The target is a bacterial carrier domain-containing protein. Its binding site spans helices and neighboring loops, mixing aliphatic and aromatic side chains with polar and acidic ones.

Target sequence: MLNLEQQIKDAMQQVAELSDCQLVESINPDTLLLECGLDSLGYAMLVAQLEEDLGYDPFTELALDTYPSTFAEFLAMYQQCANN

The binder is a nanobody (VHH) that starts as: EVQLVESGGGLVQPGGSLRLSCAASGFTISLSHTIGWVRRAPGKGEELVAYIILLFGDTWYADSVKGRFTISADISKNTAYLQMNSLRVEDTAVYYCARGRLLGYSEYSADYWGQGTLVTVSS

This is the structural model for those sequences.
């Protein structure tokens, strides 16, 4: 079983290929999401792909009204829902 | 029951303005949603007019309406809006609100649609 971080990064790569985008070479915890290579539409696709892969959508489950800025924040949202 | 309910349509002269509303009920608008407006003119197919990707707030507009229409959403009111300015006769259509994560790629990916509100622009 892939860990959650790697599942998210793999999905990001798949979305980048479908969107004809190129991700940065390295995504670290403090990497800004809007500087990774995906745009807003790409992240909409990413969340849809992850809901298919993981079975949940943290934005809906946690009723979030603010979006994450960094990869670490994005990952933490998915980790929070995985522990529920 | 999940519903999108449009309002604000009507008859307006060319050059006028209207503001359409799309109220969601049966679900809460989420940052993972994309909300859009699609219009259907008499005898024509559907045209995706505008969408807003709530996750980062980016908007898109068809070339036919760019600079004249503005889409927005107010999550606290569970409502999206389309401000239509400088209306032209060719903007006459039934306007439908739609929701879907992949709406930015295709209006056929919408998972919920409203019943539509008629906008008539007539000189």
């Amino acid at each position: 079983m892939l860990n959650l971080e790697q599942q998210i990064k793999d999905a990001m790569q798949q979305v980048a290929e479908l969107s004809d985008c190129q991700l940065v070479e390295s995504i670290n915890p403090d990497t800004l999401l809007l500087e990774c290579g995906l745009d807003s539409l790409g992240y909409a696709m990413l969340v849809a792909q992850l809901e298919e892969d993981l079975g949940y959508d943290p934005f809906t489950e946690l009723a979030l009204d603010t979006y994450p800025s960094t990869f670490a924040e994005f990952l933490a949202m998915y980790q929070q829902c995985a522990n529920n | 029951e999940v519903q999108l309910v449009e309002s604000g349509g009507g008859l307006v002269q060319p050059g006028g303005s209207l503001r359409l509303s799309c109220a969601a009920s049966g679900f809460t608008i989420s940052l993972s949603h994309t909300i859009g407006w699609v219009r259907r003119a008499p005898g024509k197919g559907e045209e995706l007019v505008a969408y807003i990707i709530l996750l980062f707030g980016d908007t898109w507009y068809a070339d036919s309406v760019k600079g004249r229409f503005t889409i927005s959403a107010d999550i606290s009111k569970n409502t999206a809006y389309l401000q239509m300015n400088s209306l032209r006769v060719e903007d006459t259509a039934v306007y439908y609100c739609a929701r879907g994560r992949l709406l930015g790629y295709s209006e056929y990916s919408a998972d919920y649609w409203g019943q539509g509100t008629l906008v008539t622009v007539s000189s």

All structures and binding outcomes here are computed by a model, not measured. Numbering runs sequentially along each chain, without an antibody scheme. Target residues are marked as such, and all others belong to the binder. Each mutant is made from the parent sequence, the best design up to that point.

## Mutant 1

Could T34V/Y105R weaken the interaction with the target?

Result: Unlikely; it is predicted to strengthen it. In CDR3, Y105 hydrogen-bonds to target S19 and lies against target L41 and M45. R105 keeps the contact with target L41 and forms a salt bridge with target D39, so a positive charge may suit this spot. In CDR1, residue 34 only grazes target A44 before and after, while elsewhere R101 loses its salt bridge to target E51. Neither change is tested alone, and both carry forward.

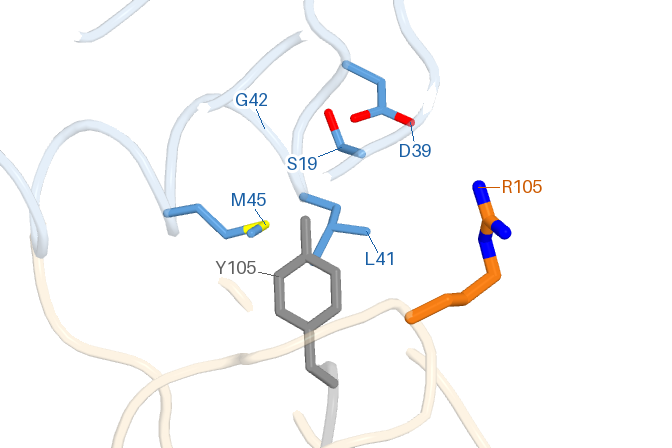
Y105R near target S19, D39, L41 and M45, with the old side chain gray, the new one orange and target residues blue. Here and below, any dashes link polar atoms that lie close in one sampled model; the text counts only contacts that most of the models share.

## Mutant 2

Which direction does binding move with L55T/R105K?

Result: Downward, in the prediction. L55 in CDR2 nestles against target Y43, F59 and Y67, and its backbone hydrogen-bonds to the last of these. The smaller, more polar threonine retains only packing against target Y67. K105 stays positive but loses the salt bridge to target D39, suggesting that arginine's reach or shape matters too. The parent sequence stands.

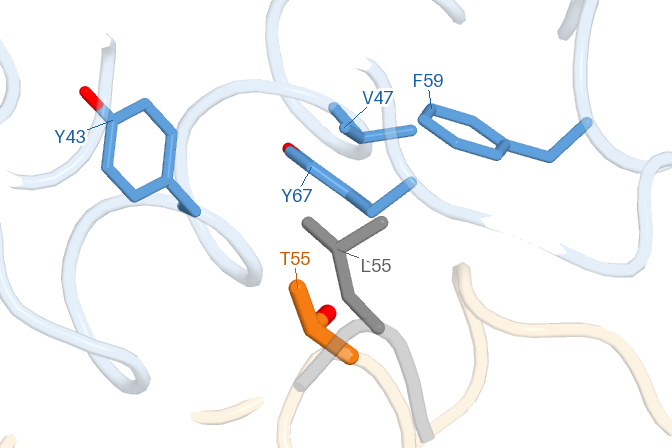
L55T beside target Y43, V47, F59 and Y67.

## Mutant 3

Can the L54D/F56W/R101G mutant out-bind the parent sequence?

Result: No, it is predicted to fall far short. In the parent sequence, F56 of CDR2 sits among target L34, S40, Y43 and Y67, the L54 backbone bonds to target Y67, and R101 has no stable partner. The mutant cannot be placed reliably, so its contacts are unknown. Tryptophan may be too bulky, or aspartate and glycine may unsettle their loops. None of the changes is kept.

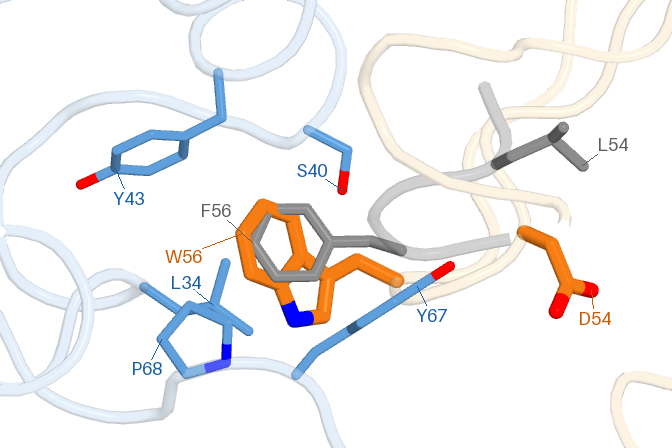
F56W and L54D with target L34, S40, Y43 and Y67.

## Mutant 4

Could S30V/L31V/L55T weaken the interaction with the target?

Result: Yes, it likely weakens it, according to the model. In CDR1, V30 trades a hydrogen bond to target T60 for packing against target F59, A63 and L64, while V31 keeps leucine's partners. In CDR2, T55 loses target Y43 and F59, and neighboring F56 loses target Y43 and Y67. This thinner cover over the aromatic rings plausibly outweighs the new packing. The parent sequence stays.

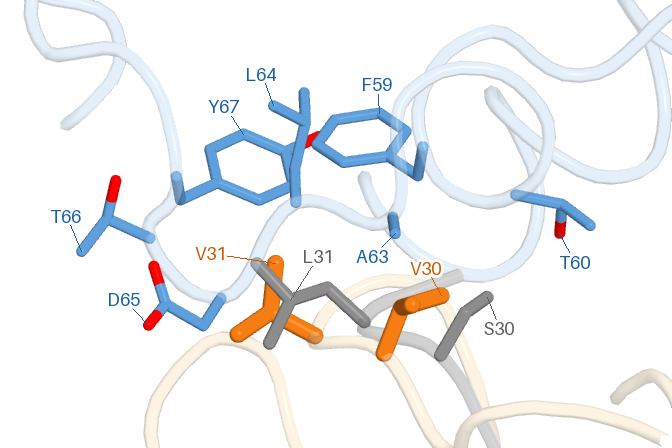
L31V and S30V near target F59, T60, A63, L64 and Y67.

## Mutant 5

Which direction does binding move with L31A/G57D/R105Y?

Result: Sharply downward, as computed. L31 spans target F59, D65, T66 and Y67, whereas the short alanine reaches only the first. Binder residue 57 loses its backbone hydrogen bond to target Y67, and the neutral Y105 cannot form a salt bridge with target D39. Losses in all three CDRs may account for the size of the drop, and the mutant is set aside.

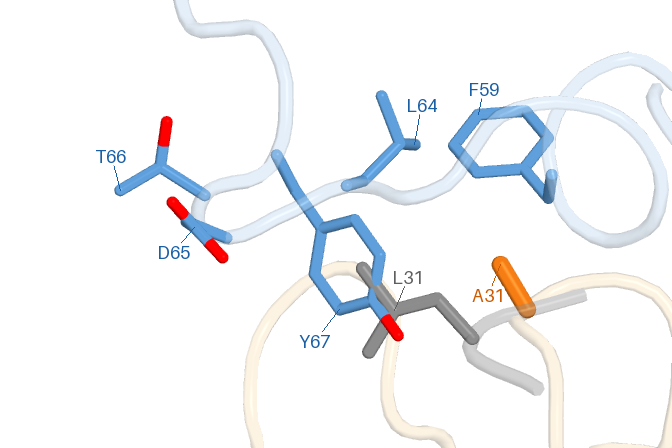
L31A beside target F59, D65, T66 and Y67.

## Mutant 6

Can the H33D/R105Y/S106P mutant out-bind the parent sequence?

Result: No, it is expected to fall short. Y105 gains packing against target M45 but gives up the salt bridge to target D39. D33 loses histidine's faint contact with target T60 and adds negative charge near an already acidic target. Residue 106 has no lasting contact either way, although proline could constrain CDR3. The parent sequence is unchanged.

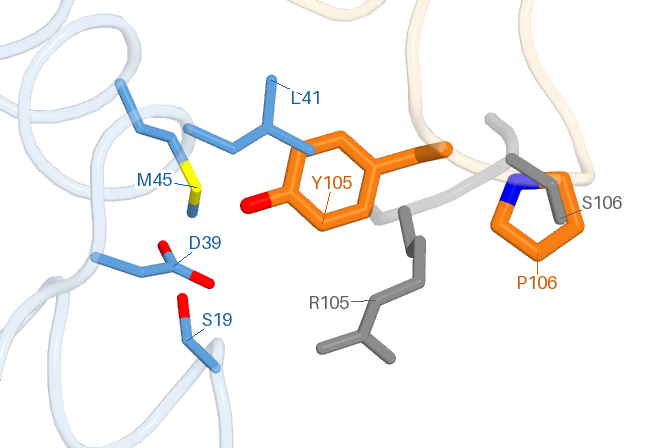
R105Y and S106P with target S19, D39, L41 and M45.

## Mutant 7

Could L31V/R105F weaken the interaction with the target?

Result: Yes, it is predicted to weaken it greatly. The changes shorten the leucine that lies against target F59 and D65 through Y67, and remove the charge that pairs with target D39. No dependable complex emerges, so the cause is uncertain. Since V31 keeps its contacts in mutant 4, valine alone may not explain the collapse. Both changes are dropped.

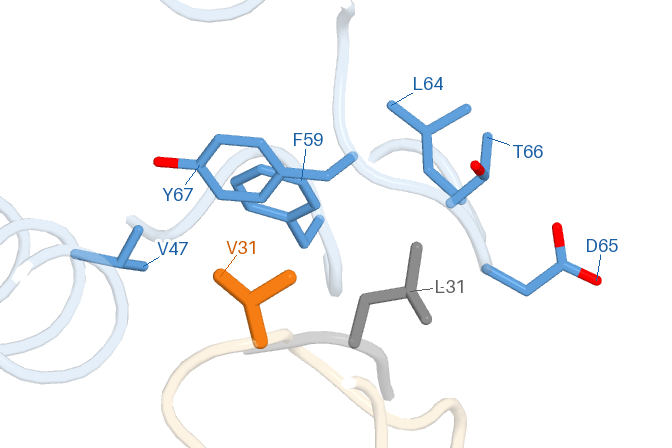
L31V near target V47, F59, D65, T66 and Y67.

## Mutant 8

Which direction does binding move with G57S/D58G?

Result: Upward, in the model. D58 touches and hydrogen-bonds to target S40, and G58 bonds to the same serine through its backbone. S57 only brushes target S40 and Y67, losing glycine's backbone bond to the latter, while I53 gains contact with target L41. Removing an acidic side chain may let CDR2 settle more comfortably, though the contacts show no clear cause. Both changes join the parent sequence.

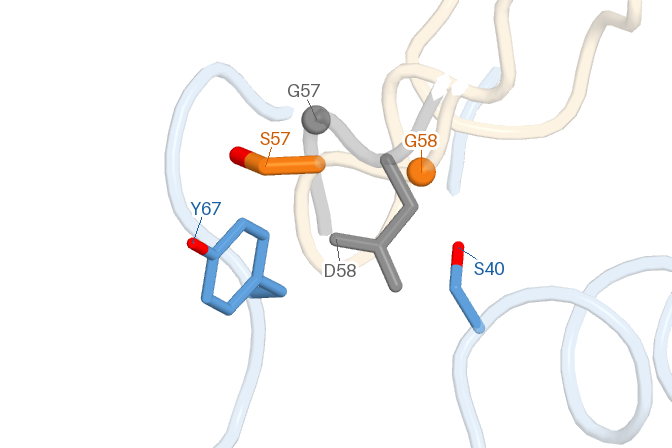
D58G and G57S beside target S40 and Y67.

## Mutant 9

Can the S32E/F56Y mutant out-bind the parent sequence?

Result: No, its predicted binding falls far short. S32 hydrogen-bonds to target D57 and touches target F59, so glutamate there could bring two negative charges together. F56 fits among target L33, L34, S40, Y43 and Y67, where an added hydroxyl might be hard to bury. Both ideas are tentative because the model finds no convincing bound arrangement. The parent sequence stands.

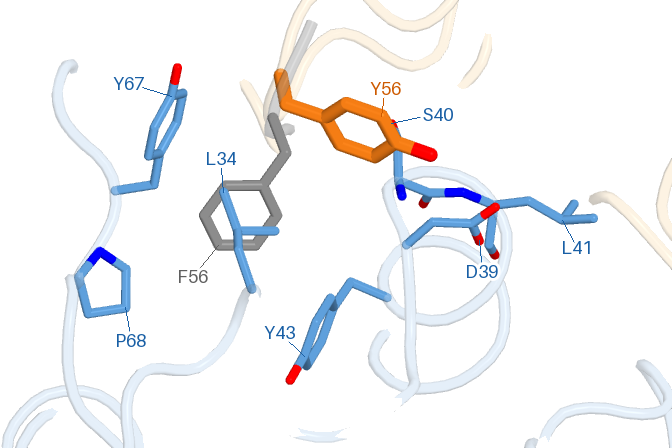
F56Y, laid onto the earlier design's pose, among target L34, S40, Y43 and Y67.

## Mutant 10

Could L31K/I53V weaken the interaction with the target?

Result: Yes, a large loss is expected. K31 keeps target Y67 but loses target F59, D65 and T66, suggesting that a charged, flexible chain fills this space poorly. In CDR2, V53 is one carbon smaller than isoleucine and still meets target A44, but no longer target S40 or L41. Neither change is kept.

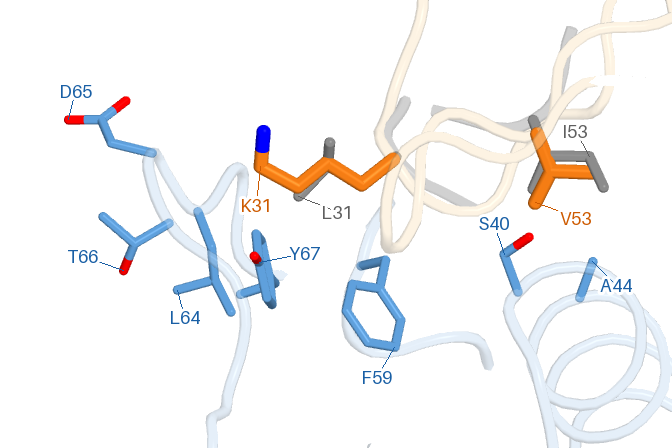
L31K and I53V with target S40, A44, F59, D65, T66 and Y67.

## Mutant 11

Which direction does binding move with S30T/G100L/S106T?

Result: Upward, by prediction. T30 preserves serine's hydrogen bond to target T60, and residues 100 and 106 make no persistent target contact before or after. The new contacts come from R101, which now rests against target A48 and forms a salt bridge with target E52. The benefit may therefore be indirect, through the shape of CDR3. All three changes carry forward.

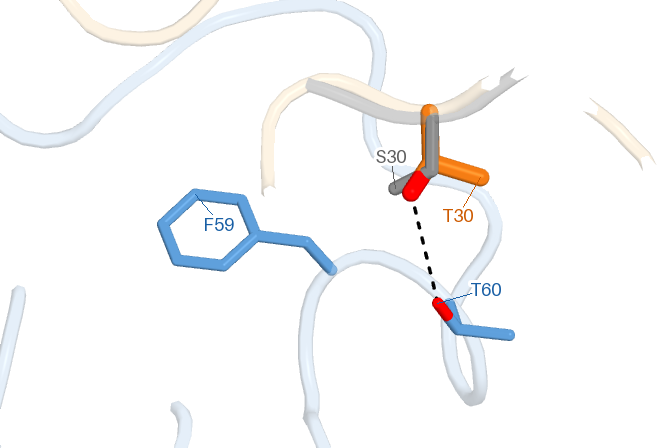
S30T beside target F59 and T60.

## Mutant 12

Can the T30A/I53V/S57D mutant out-bind the parent sequence?

Result: No, the two roughly tie in the model. A30 touches target T60 without the hydrogen bond, and V53 again loses target S40 and L41. In possible compensation, binder D57 hydrogen-bonds to target Y67, and R105 recovers a salt bridge to target D39 that the current parent sequence lacks. Tolerance of I53V here hints that L31K is the costlier change in mutant 10. The parent sequence stays.

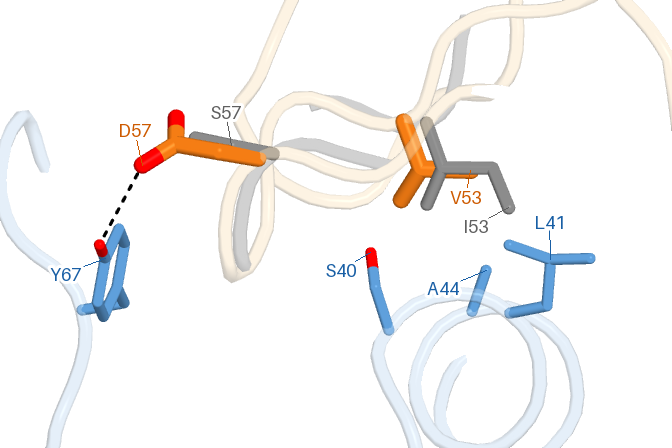
I53V and S57D near target S40, L41, A44 and Y67.

## Mutant 13

Could S32I/F56Q/L102Y weaken the interaction with the target?

Result: Yes, it is predicted to weaken it severely. Isoleucine removes the hydroxyl that bonds to target D57, glutamine replaces the ring lodged among target L33, L34, Y43 and Y67, and tyrosine replaces a leucine touching target L41. Putting a polar amide in that hydrophobic cluster is a plausible cost, but there is no trustworthy placement of the mutant to check. All three changes are discarded.

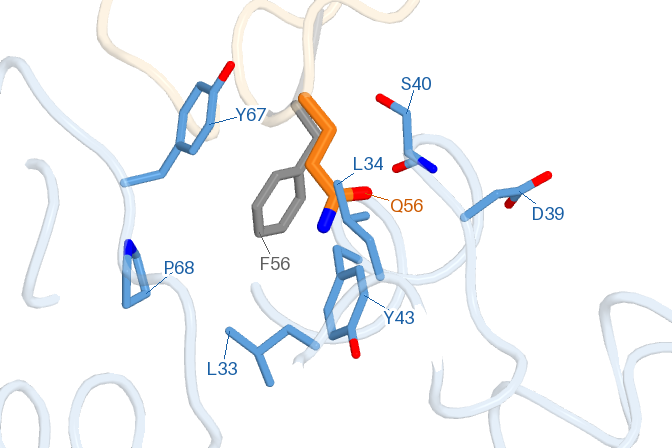
F56Q, laid onto the earlier design's pose, among target L33, L34, Y43 and Y67.

## Mutant 14

Which direction does binding move with T30S/H33A/R105Y?

Result: Downward, as modelled. S30 keeps the hydrogen bond to target T60, A33 loses only a glancing touch on that residue, and Y105 lies against target L41 just as R105 does in this parent sequence. L31 even gains target L64. These contacts do not explain the decline, and the changes are not retained.

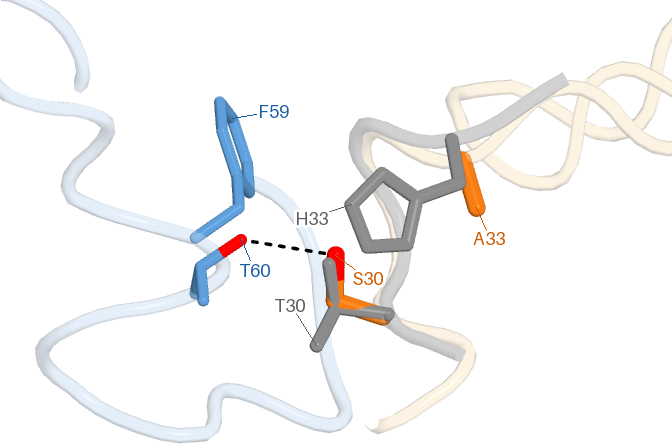
T30S and H33A beside target F59 and T60.

## Mutant 15

Can the H33N/S57H/L102F mutant out-bind the parent sequence?

Result: Yes, the model predicts that it can. H57 hydrogen-bonds to target Y67, which serine only skims, and the larger F102 covers target M45 as well as L41. N33 makes no regular contact. Y51 now meets target L41, and F56 swaps packing against target S40 for a backbone bond. These gains apparently outweigh the lost hydrogen bonds from T30 to target T60 and from S32 to target D57. This mutant becomes the parent sequence.

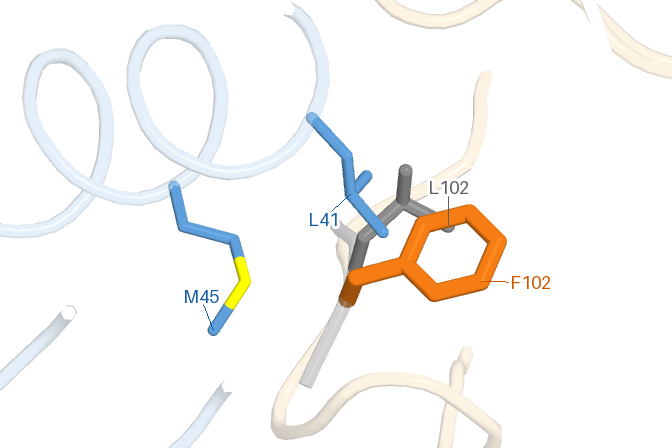
L102F beside target L41 and M45.

## Mutant 16

Could T30S/H57A/F102L weaken the interaction with the target?

Result: Yes, weaker binding is predicted. A57 cannot make histidine's hydrogen bond to target Y67, L102 no longer reaches target M45, and Y51 leaves target L41. The CDR1 hydrogen bonds to target T60 and D57 return, but seem insufficient to compensate. The parent sequence stands.

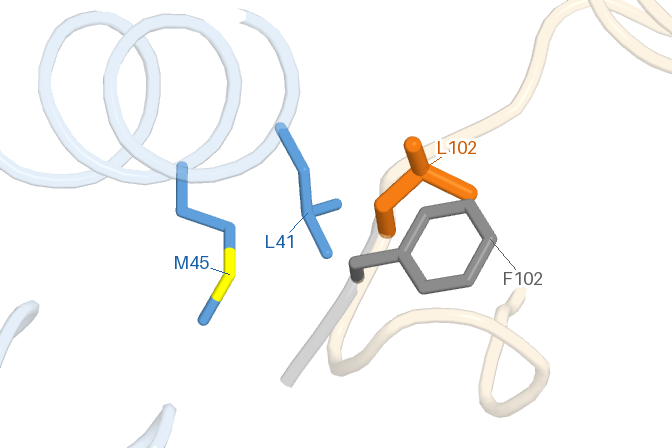
F102L beside target L41 and M45.

## Mutant 17

Which direction does binding move with N33F/H57G?

Result: Downward, in the computation. G57 loses the hydrogen bond to target Y67 and only grazes target S40, while residue 33 has no consistent partner in either form. S32, Y51 and I53 also lose packing against target V47, L41 and A44, respectively. Removing histidine is the more direct explanation, though F33 could act indirectly. Neither change is kept.

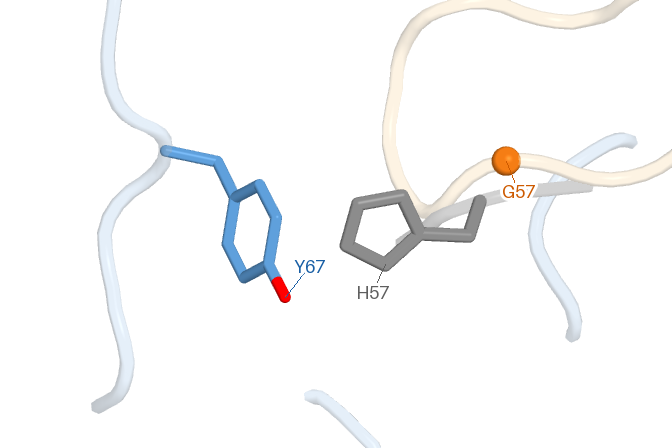
H57G beside target Y67.

## Mutant 18

Can the T30S/G58D/F102L mutant out-bind the parent sequence?

Result: No, it is predicted to fall short. D58 touches target S40, but the backbone bonds to that serine from residues 55, 56 and 58 disappear, suggesting that glycine permits a closer fit. L102 again loses target M45, and S30 exchanges packing against target F59 and T60 for a hydrogen bond to the latter. The parent sequence stays.

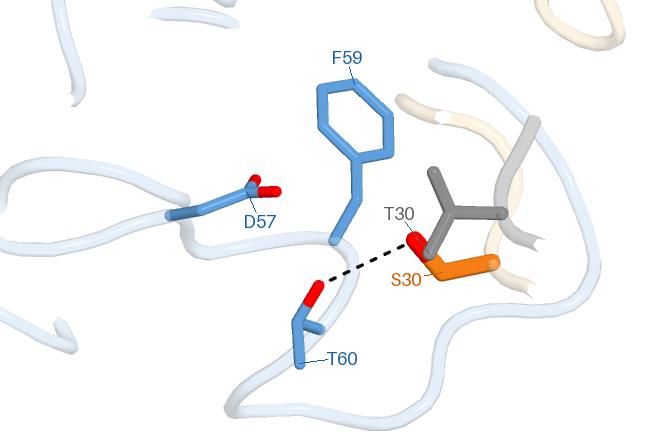
T30S near target D57, F59 and T60.

## What this target wants

The best design is mutant 15, predicted to bind far better than the start and modelled with a confident interface. It carries S30T/H33N/T34V/G57H/D58G/G100L/L102F/Y105R/S106T.

Final sequence: EVQLVESGGGLVQPGGSLRLSCAASGFTITLSNVIGWVRRAPGKGEELVAYIILLFHGTWYADSVKGRFTISADISKNTAYLQMNSLRVEDTAVYYCARLRFLGRTEYSADYWGQGTLVTVSS

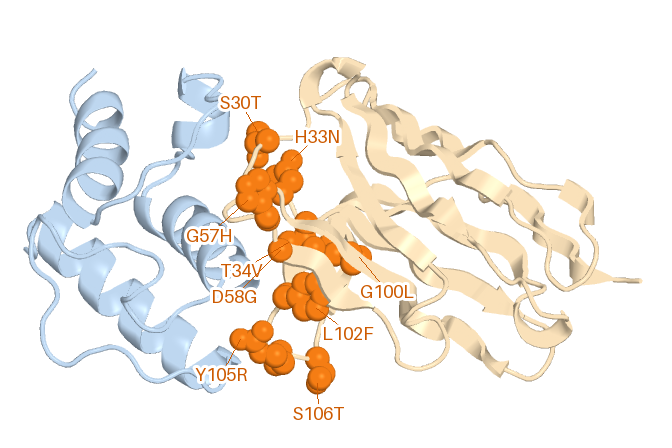
The whole final complex, with the target pale blue, the binder pale orange and side chains that differ from the start as orange spheres.

The predictions favor a hydrophobic center: L31 against target F59 and D65 through Y67, L55 against target Y43, F59 and Y67, and F56 among target L33, L34, Y43 and Y67. Beside it, I53 covers target S40, L41 and A44, while the small T30 and S32 meet target F59. Around this center, the favored residues are H57 for a hydrogen bond to target Y67, G58 for a backbone approach to target S40, F102 across target L41 and M45, and R105 near target D39.

Because every mutant combines changes, each single preference is an inference. With that caution, the predictions favor avoiding shorter or charged residues at 31, bulky ones at 32, threonine at 55, a return to aspartate at 58 or leucine at 102, and replacement of F56 or R105, even by close chemical relatives.